Student: Which surface does this minibinder cover? The target is an excisionase family DNA binding protein from Gluconacetobacter.

Target sequence: MLEMHNNSTSCRRPSSSSKDAGQTPRYMAINPFCAFSGLTRYKLYELLGTGDIRAIKVGKRTLIDVEQALTWLASRPVAQFRKAS

Starting binder, 92 residues: SNPRAVVDAMFDLMEEIVDKIEAVRAARSPGRKAKERALRRDLREFLRDASMVLRKMPKEAVRREILKNMKKASPRVRRIARDFLREFMAAN

The predicted pose of the binder on its target:
Amino acid sequence: MLEMHNNSTSCRRPSSSSKDAGQTPRYMAINPFCAFSGLTRYKLYELLGTGDIRAIKVGKRTLIDVEQALTWLASRPVAQFRKAS
Amino acid sequence: SNPRAVVDAMFDLMEEIVDKIEAVRAARSPGRKAKERALRRDLREFLRDASMVLRKMPKEAVRREILKNMKKASPRVRRIARDFLREFMAAN
Repeated sequence: MLEMHNNSTSCRRPSSSSKDAGQTPRYMAINPFCAFSGLTRYKLYELLGTGDIRAIKVGKRTLIDVEQALTWLASRPVAQFRKAS
Repeated sequence: SNPRAVVDAMFDLMEEIVDKIEAVRAARSPGRKAKERALRRDLREFLRDASMVLRKMPKEAVRREILKNMKKASPRVRRIARDFLREFMAAN
């Protein structure tokens, strides 16, 4: 926890949020977002339906809130594999 | 549950695929019939996926969102959505 460790400098530093993370758009259309994130369209529909991923509508277009979606994905459990072979 | 988000996304993708089909037909390129068949298959598959998600939600809420989107849809997408809604409402 940064605040406890704050040796003077360092307030909130480290997690300099990644700005310009490879020029990732803040909003993406559905197909590009699936390609970017690795989600299938089915799974994306499911997550839109539960509200776990946020999207906005601009005219006819549905645009995925990329930062929010990546934050949600980052909180998912680590994949578990077979315990023995 | 958020039927609006799923239905809005469904219509967005329907319009995009239909526009691509029309562009492929207009281009008269070699292989256009195979490209059109692939696009129509993609359309069927994603509508099936959307239906599976929407069936987890209250039918009347889904019907309301589909009807709302149909009012703004292109004629071809409106026909596709009408058939989708008919089948969606008929299933138990």

Tutor: It covers a helical patch around target Y42, Y45 and L48, along with I30 and T62, bordered by the target's basic R41, K57 and R61 and acidic E46. Binder helices 1 and 2 make most of the contacts. None of these binders has been made or assayed, so structures and outcomes alike are predictions. Each step is compared with the reference, the best design so far. Residues belong to the binder unless I assign them to the target.

Student: What do D8E in helix 1 and V53I in helix 2 do?

Tutor: Predicted binding is much weaker. E8 still touches target K57 but loses the salt bridge D8 makes. I53 meets target Y42, Y45 and E46, as valine does. Each change adds just a carbon, so the fit may be sensitive at either site.

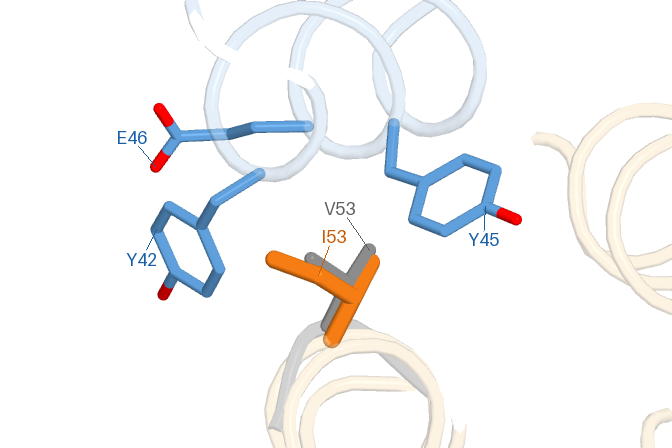
V53I beside target Y42, Y45 and E46, with the old side chain gray, the new one orange and target residues blue. Each close-up shows one of several predicted models, with close polar atoms joined by dashes; the text follows the consensus of the predictions, so the two can differ.

Student: And D8V with A9I, both in helix 1?

Tutor: The pair underperforms badly in silico, and no reliable pose emerges. Valine cannot keep D8's salt bridge to target K57, and isoleucine may crowd the spot where A9 rests against target Y45 and T62.

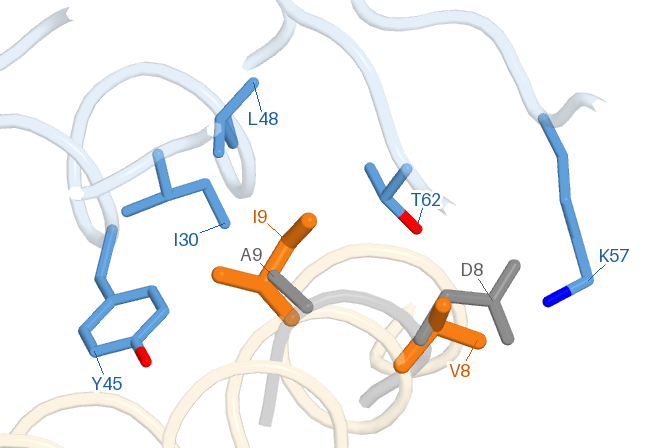
A9I and D8V with target I30, Y45, L48, K57 and T62.

Student: What about D12K in helix 1 and F46I in helix 2?

Tutor: Predicted affinity is about the same, so the reference stays. K12 lies against target R61 and T62, but the salt bridges from D12 and E16 to that arginine disappear. Where F46 leans on target Y45, I46 makes a backbone hydrogen bond to it and touches target R41, which also pairs with D49. Gains may offset losses.

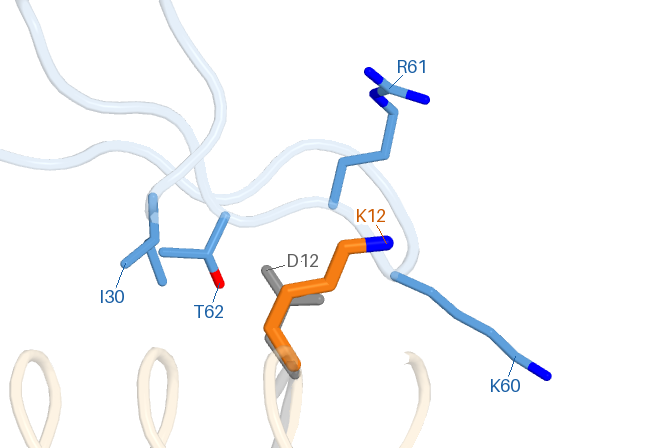
D12K with target I30, K60, R61 and T62.

Student: How do K56R in helix 2 and K72S in helix 3 fare?

Tutor: Predicted binding is stronger, and both enter the reference. R56 keeps the salt bridge to target E46 and adds a hydrogen bond to target Y42. S72 removes a positive charge near target K57 and makes a backbone hydrogen bond with target K60, while A5 gains contact with target L48. Arginine's extra donors or reduced repulsion could contribute.

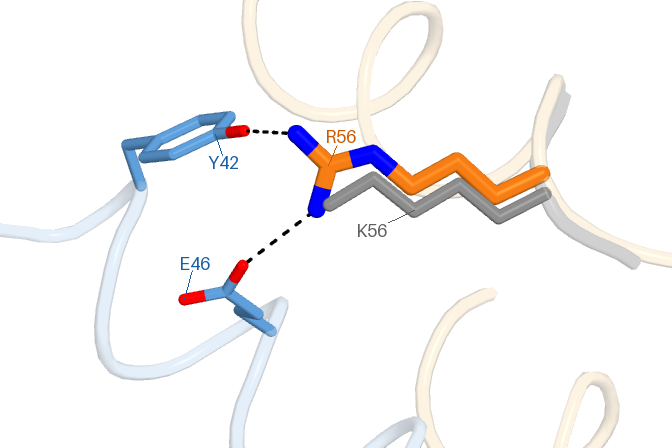
K56R with target Y42 and E46.

Student: What follows from D49Y in helix 2 and A73W in a loop?

Tutor: Predicted affinity decreases sharply. Y49 keeps D49's contact with target Y42 and hydrogen bonds to target R41, and W73 lies against target K60, which alanine only grazes. However, A5 leaves target L48 and E16 loses its bridge to target R61. The bulky rings may gain local contacts at helix 1's expense.

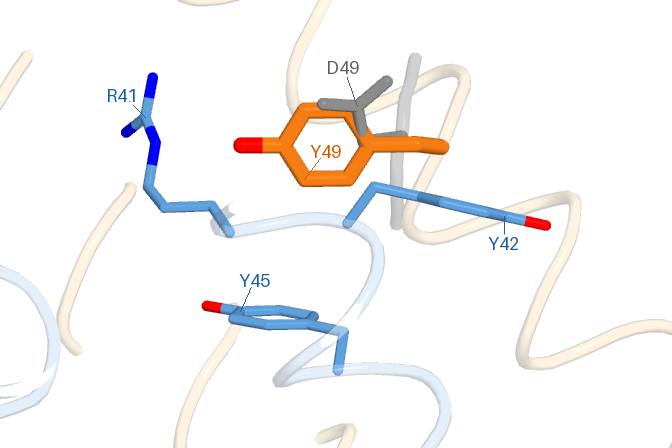
D49Y with target R41, Y42 and Y45.

Student: And A9Q with E15M in helix 1?

Tutor: This variant underperforms by a wide margin in silico and cannot be placed with confidence. E15 hardly reaches target K60 in the reference, whereas A9 sits against target Y45 and T62. I suspect the longer, polar glutamine fits poorly, though methionine may matter too.

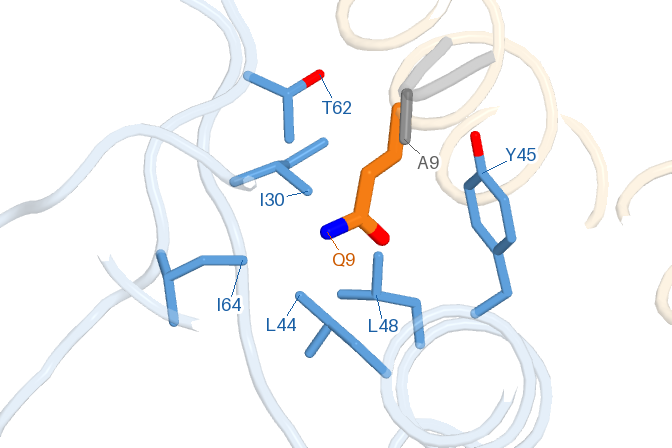
A9Q laid onto the earlier design's pose, with target I30, Y45, L48 and T62.

Student: What happens with F46Y and A50E in helix 2?

Tutor: Predicted binding is weaker. The ring at 46 trades target Y45 for target R41. E50 touches target Y45 as alanine does, but V6 and L13 lose that tyrosine, and L13 also loses target I30. A carboxylate may be unwelcome in this largely nonpolar packing.

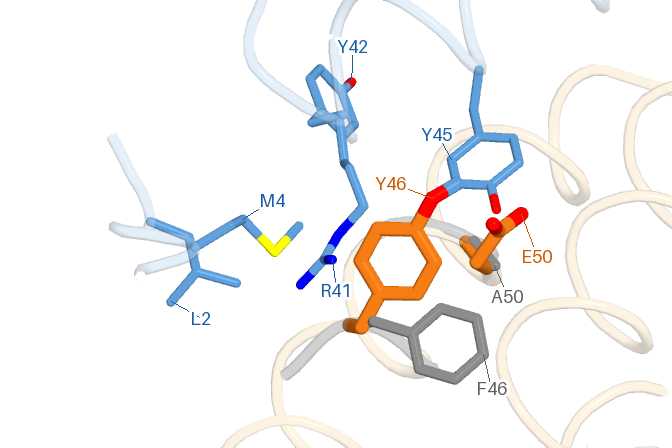
F46Y and A50E, with the old binder laid onto the new pose, near target R41, Y42 and Y45.

Student: How about A9R with D12P?

Tutor: Predicted affinity decreases greatly, with no trustworthy pose. Arginine is probably too large for A9's place against target Y45 and T62. Proline tends to disrupt helices and cannot reproduce D12's salt bridge to target R61 or its hydrogen bond to the backbone of target T62.

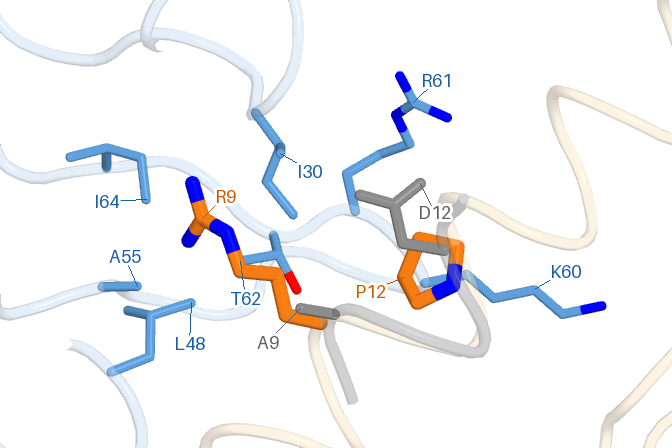
A9R and D12P laid onto the earlier design's pose, with target I30, L48, R61 and T62.

Student: And N2D in the opening loop, with A50R?

Tutor: Predicted binding is far weaker, and the binder's placement is uncertain. In the reference, N2 shares a backbone hydrogen bond with target G49, which aspartate could in principle keep. A50R puts a long, charged side chain where a methyl meets target Y45, making it the likelier cause.

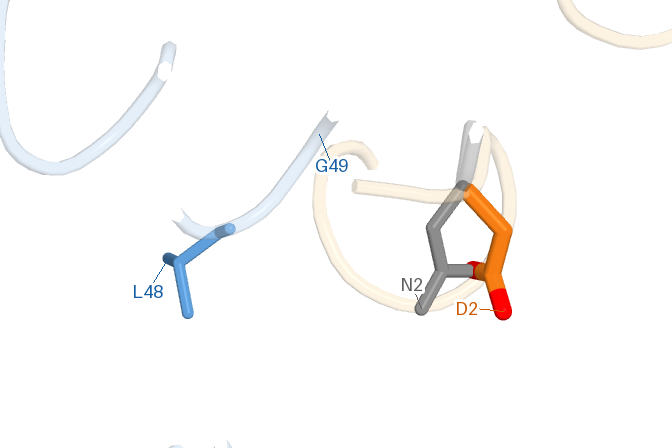
N2D laid onto the earlier design's pose, with target L48 and G49.

Student: What does D12K do alongside E15L?

Tutor: Together they underperform severely in silico, leaving no dependable pose. Acids vanish beside target K60 and R61, and a positive charge replaces D12's salt bridge. Repulsion is plausible, but D12K is tolerated alongside F46I, so the charge reversal alone is an incomplete explanation.

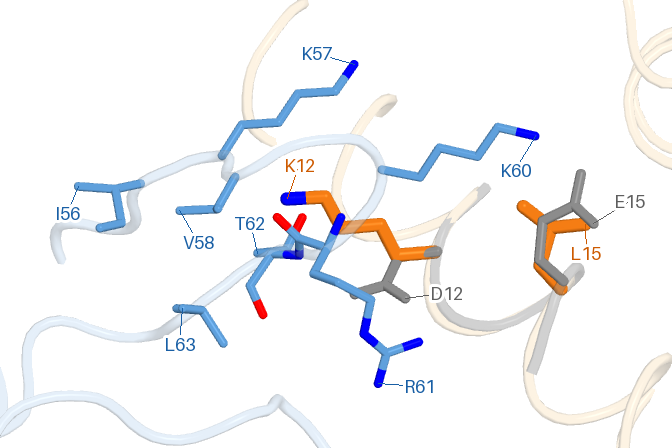
D12K and E15L laid onto the earlier design's pose, with target K57, K60, R61 and T62.

Student: What about A9V with D49E?

Tutor: Predicted affinity decreases steeply. V9 adds target I30 and L48 to alanine's contacts, and E49 keeps target Y42 while gaining a bridge to target R41. Yet L13 loses target Y45, and E16's bridge to target R61 breaks. Even valine may wedge helix 1 out of position, so added contacts need not mean a better fit.

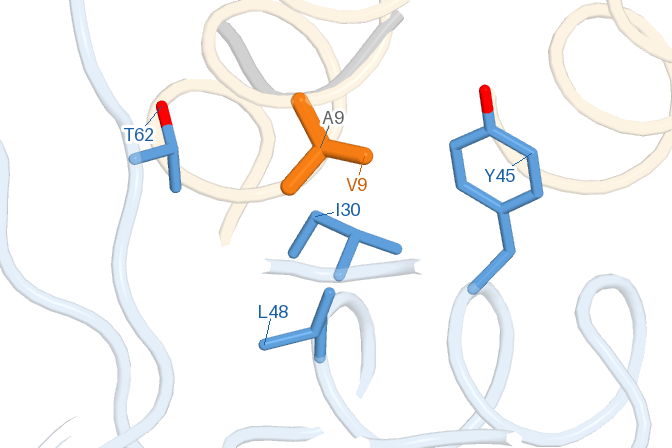
A9V with target I30, Y45, L48 and T62.

Student: How do F46V and S51F in helix 2 compare?

Tutor: They outperform the reference in silico, and both are carried forward. V46 gives up phenylalanine's packing against target Y45 for a backbone hydrogen bond to it and contact with target R41. That arginine also gains L13 and a salt bridge from E45, while L13 leaves target Y45 and A9 leaves target T62. Neither S51 nor F51 touches the target steadily. A smaller residue at 46 may help the binder settle, but F46I makes similar contacts in a neutral step, so F51 could contribute indirectly.

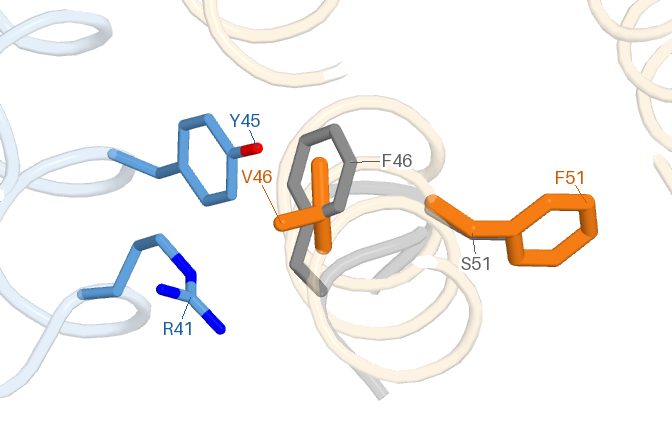
F46V and S51F with target R41 and Y45.

Student: What if R56K and S72K restore the original lysines?

Tutor: Predicted binding is essentially unchanged, so R56 and S72 stay. K56 now makes the same bonds to target Y42 and E46 as arginine. K72 keeps the backbone hydrogen bond with target K60, though its charge again approaches target K57. The earlier advantage seems to depend on the surrounding sequence.

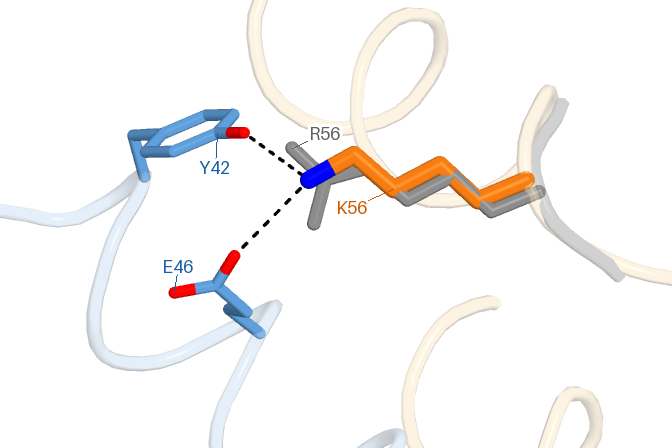
R56K with target Y42 and E46.

Student: And A5L in helix 1 with D42W in helix 2?

Tutor: They roughly match the reference in silico and are not kept. L5 extends alanine's contact with target L48 to target A55, while W42 exchanges a salt bridge to target R41 for contact with target N31. N2 and M57 no longer rest against target G49. These trades may cancel.

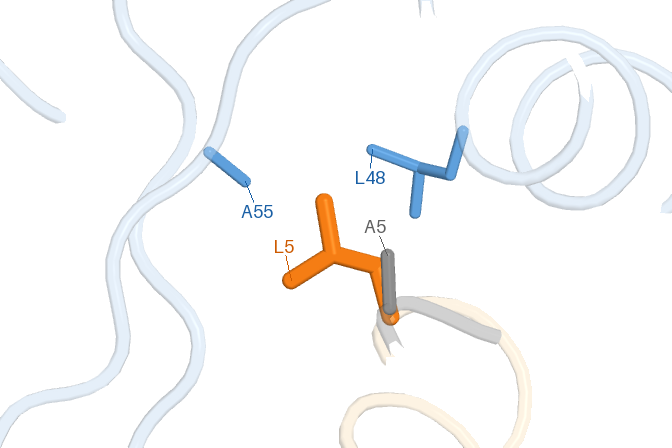
A5L with target L48 and A55.

Student: What do E15D and E16V do to helix 1?

Tutor: Predicted affinity holds about level, and the reference stays. There, E15 pairs with target K60 and E16 with target R61. V16 has no lasting contact, but D15 takes over the bridge to target R61 and L13 regains target Y45, which may compensate.

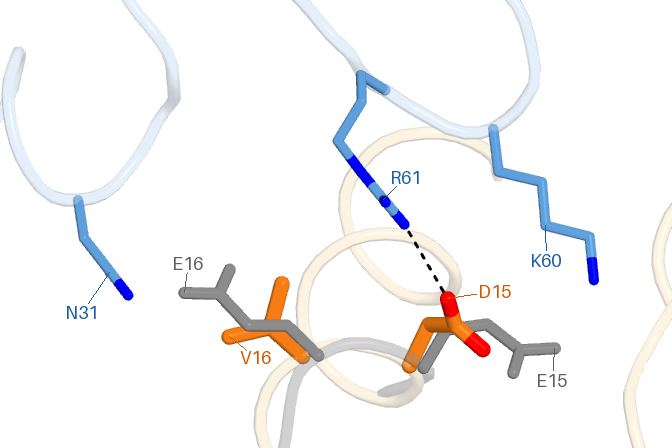
E15D and E16V with target N31, K60 and R61.

Student: How about M10Y in helix 1 with V53A?

Tutor: The variant underperforms in silico. Y10 lies against target Y45, which methionine only brushes. A53 keeps that tyrosine but loses valine's contacts with target Y42 and E46, and E15's bridge to target K60 goes. Alanine is probably too small here, although Y10's effect cannot be separated.

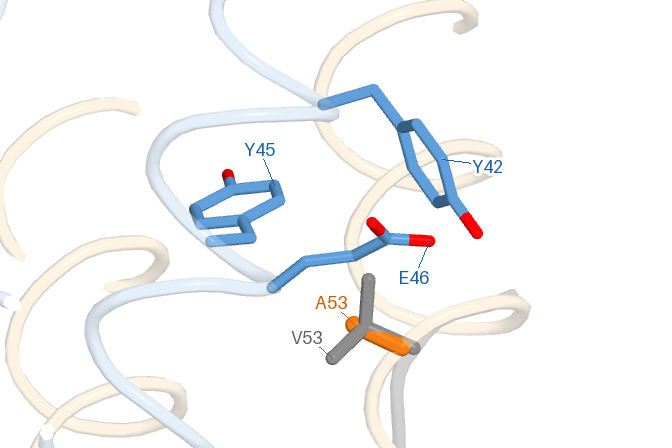
V53A with target Y42, Y45 and E46.

Student: And D12N with E15T?

Tutor: Predicted binding is much the same, and neither is kept. The salt bridges from D12 to target R61 and from E15 to target K60 disappear. N12 still touches target R61, adds target I30 and preserves the hydrogen bond to the backbone of target T62. Here, shape and hydrogen bonding may matter more than charge.

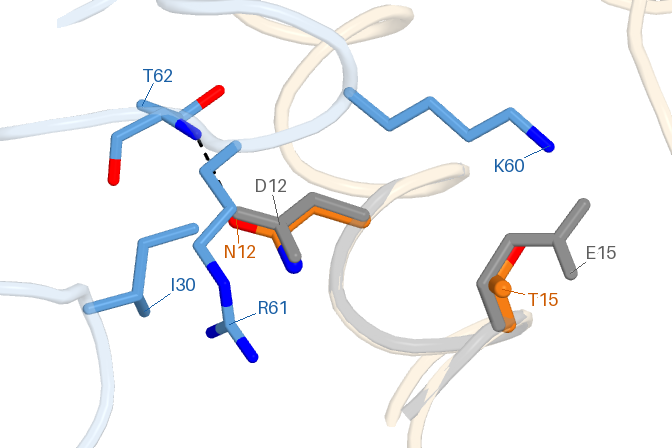
D12N and E15T with target I30, K60, R61 and T62.

Student: What happens with A9P and L13Y in helix 1?

Tutor: Predicted binding is far weaker. P9 meets target I30 instead of target Y45, and Y13 abandons leucine's partners, target I30 and R41, to hydrogen bond with target N31. N2, V6 and D8 lose packing against target G49, L48 and K57 respectively, suggesting that proline or the larger ring displaces the helix.

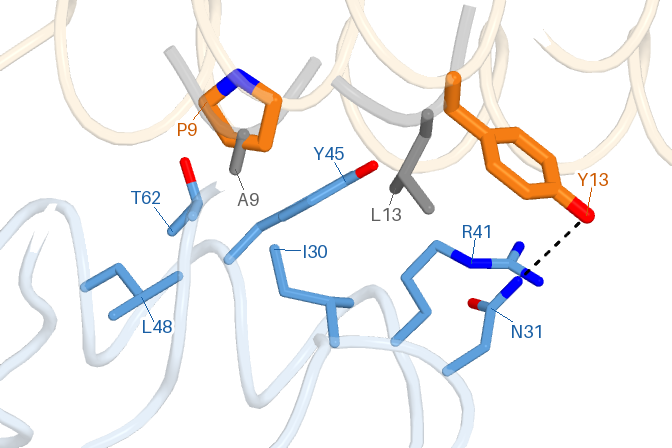
A9P and L13Y with target I30, N31, R41 and Y45.

Student: Which design is best overall?

Tutor: The one carrying F46V, S51F, K56R and K72S. Its predicted binding is much stronger than the starting design's, and its interface is modelled with confidence.

Final sequence: SNPRAVVDAMFDLMEEIVDKIEAVRAARSPGRKAKERALRRDLREVLRDAFMVLRRMPKEAVRREILKNMKSASPRVRRIARDFLREFMAAN

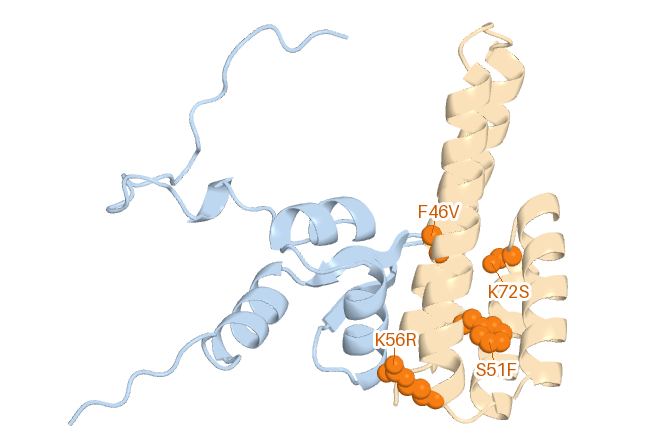
The whole final complex, with the target pale blue, the binder pale orange and side chains that differ from the start as orange spheres.

Student: So what does this target want from a binder?

Tutor: The predictions favor compact nonpolar side chains around target Y45: alanine at 9 and 50, and valine at 6 and 53. L13 covers target I30 and R41, and V46, favored together with F51, also meets that arginine. Around this core they favor complementary polar groups: D8 for target K57, D42 and E45 for target R41, arginine or lysine at 56 for target E46, and aspartate or asparagine at 12 for the backbone of target T62. Individual salt bridges to target K60 and R61 appear negotiable.

Because the changes come in pairs, blame for any single one remains an inference. Still, every replacement of A9 accompanies a large predicted loss. The predictions also argue against long charged residues at 50, larger ones at 49, long hydrophobic ones at 15, replacing D8, resizing V53 and putting proline in helix 1.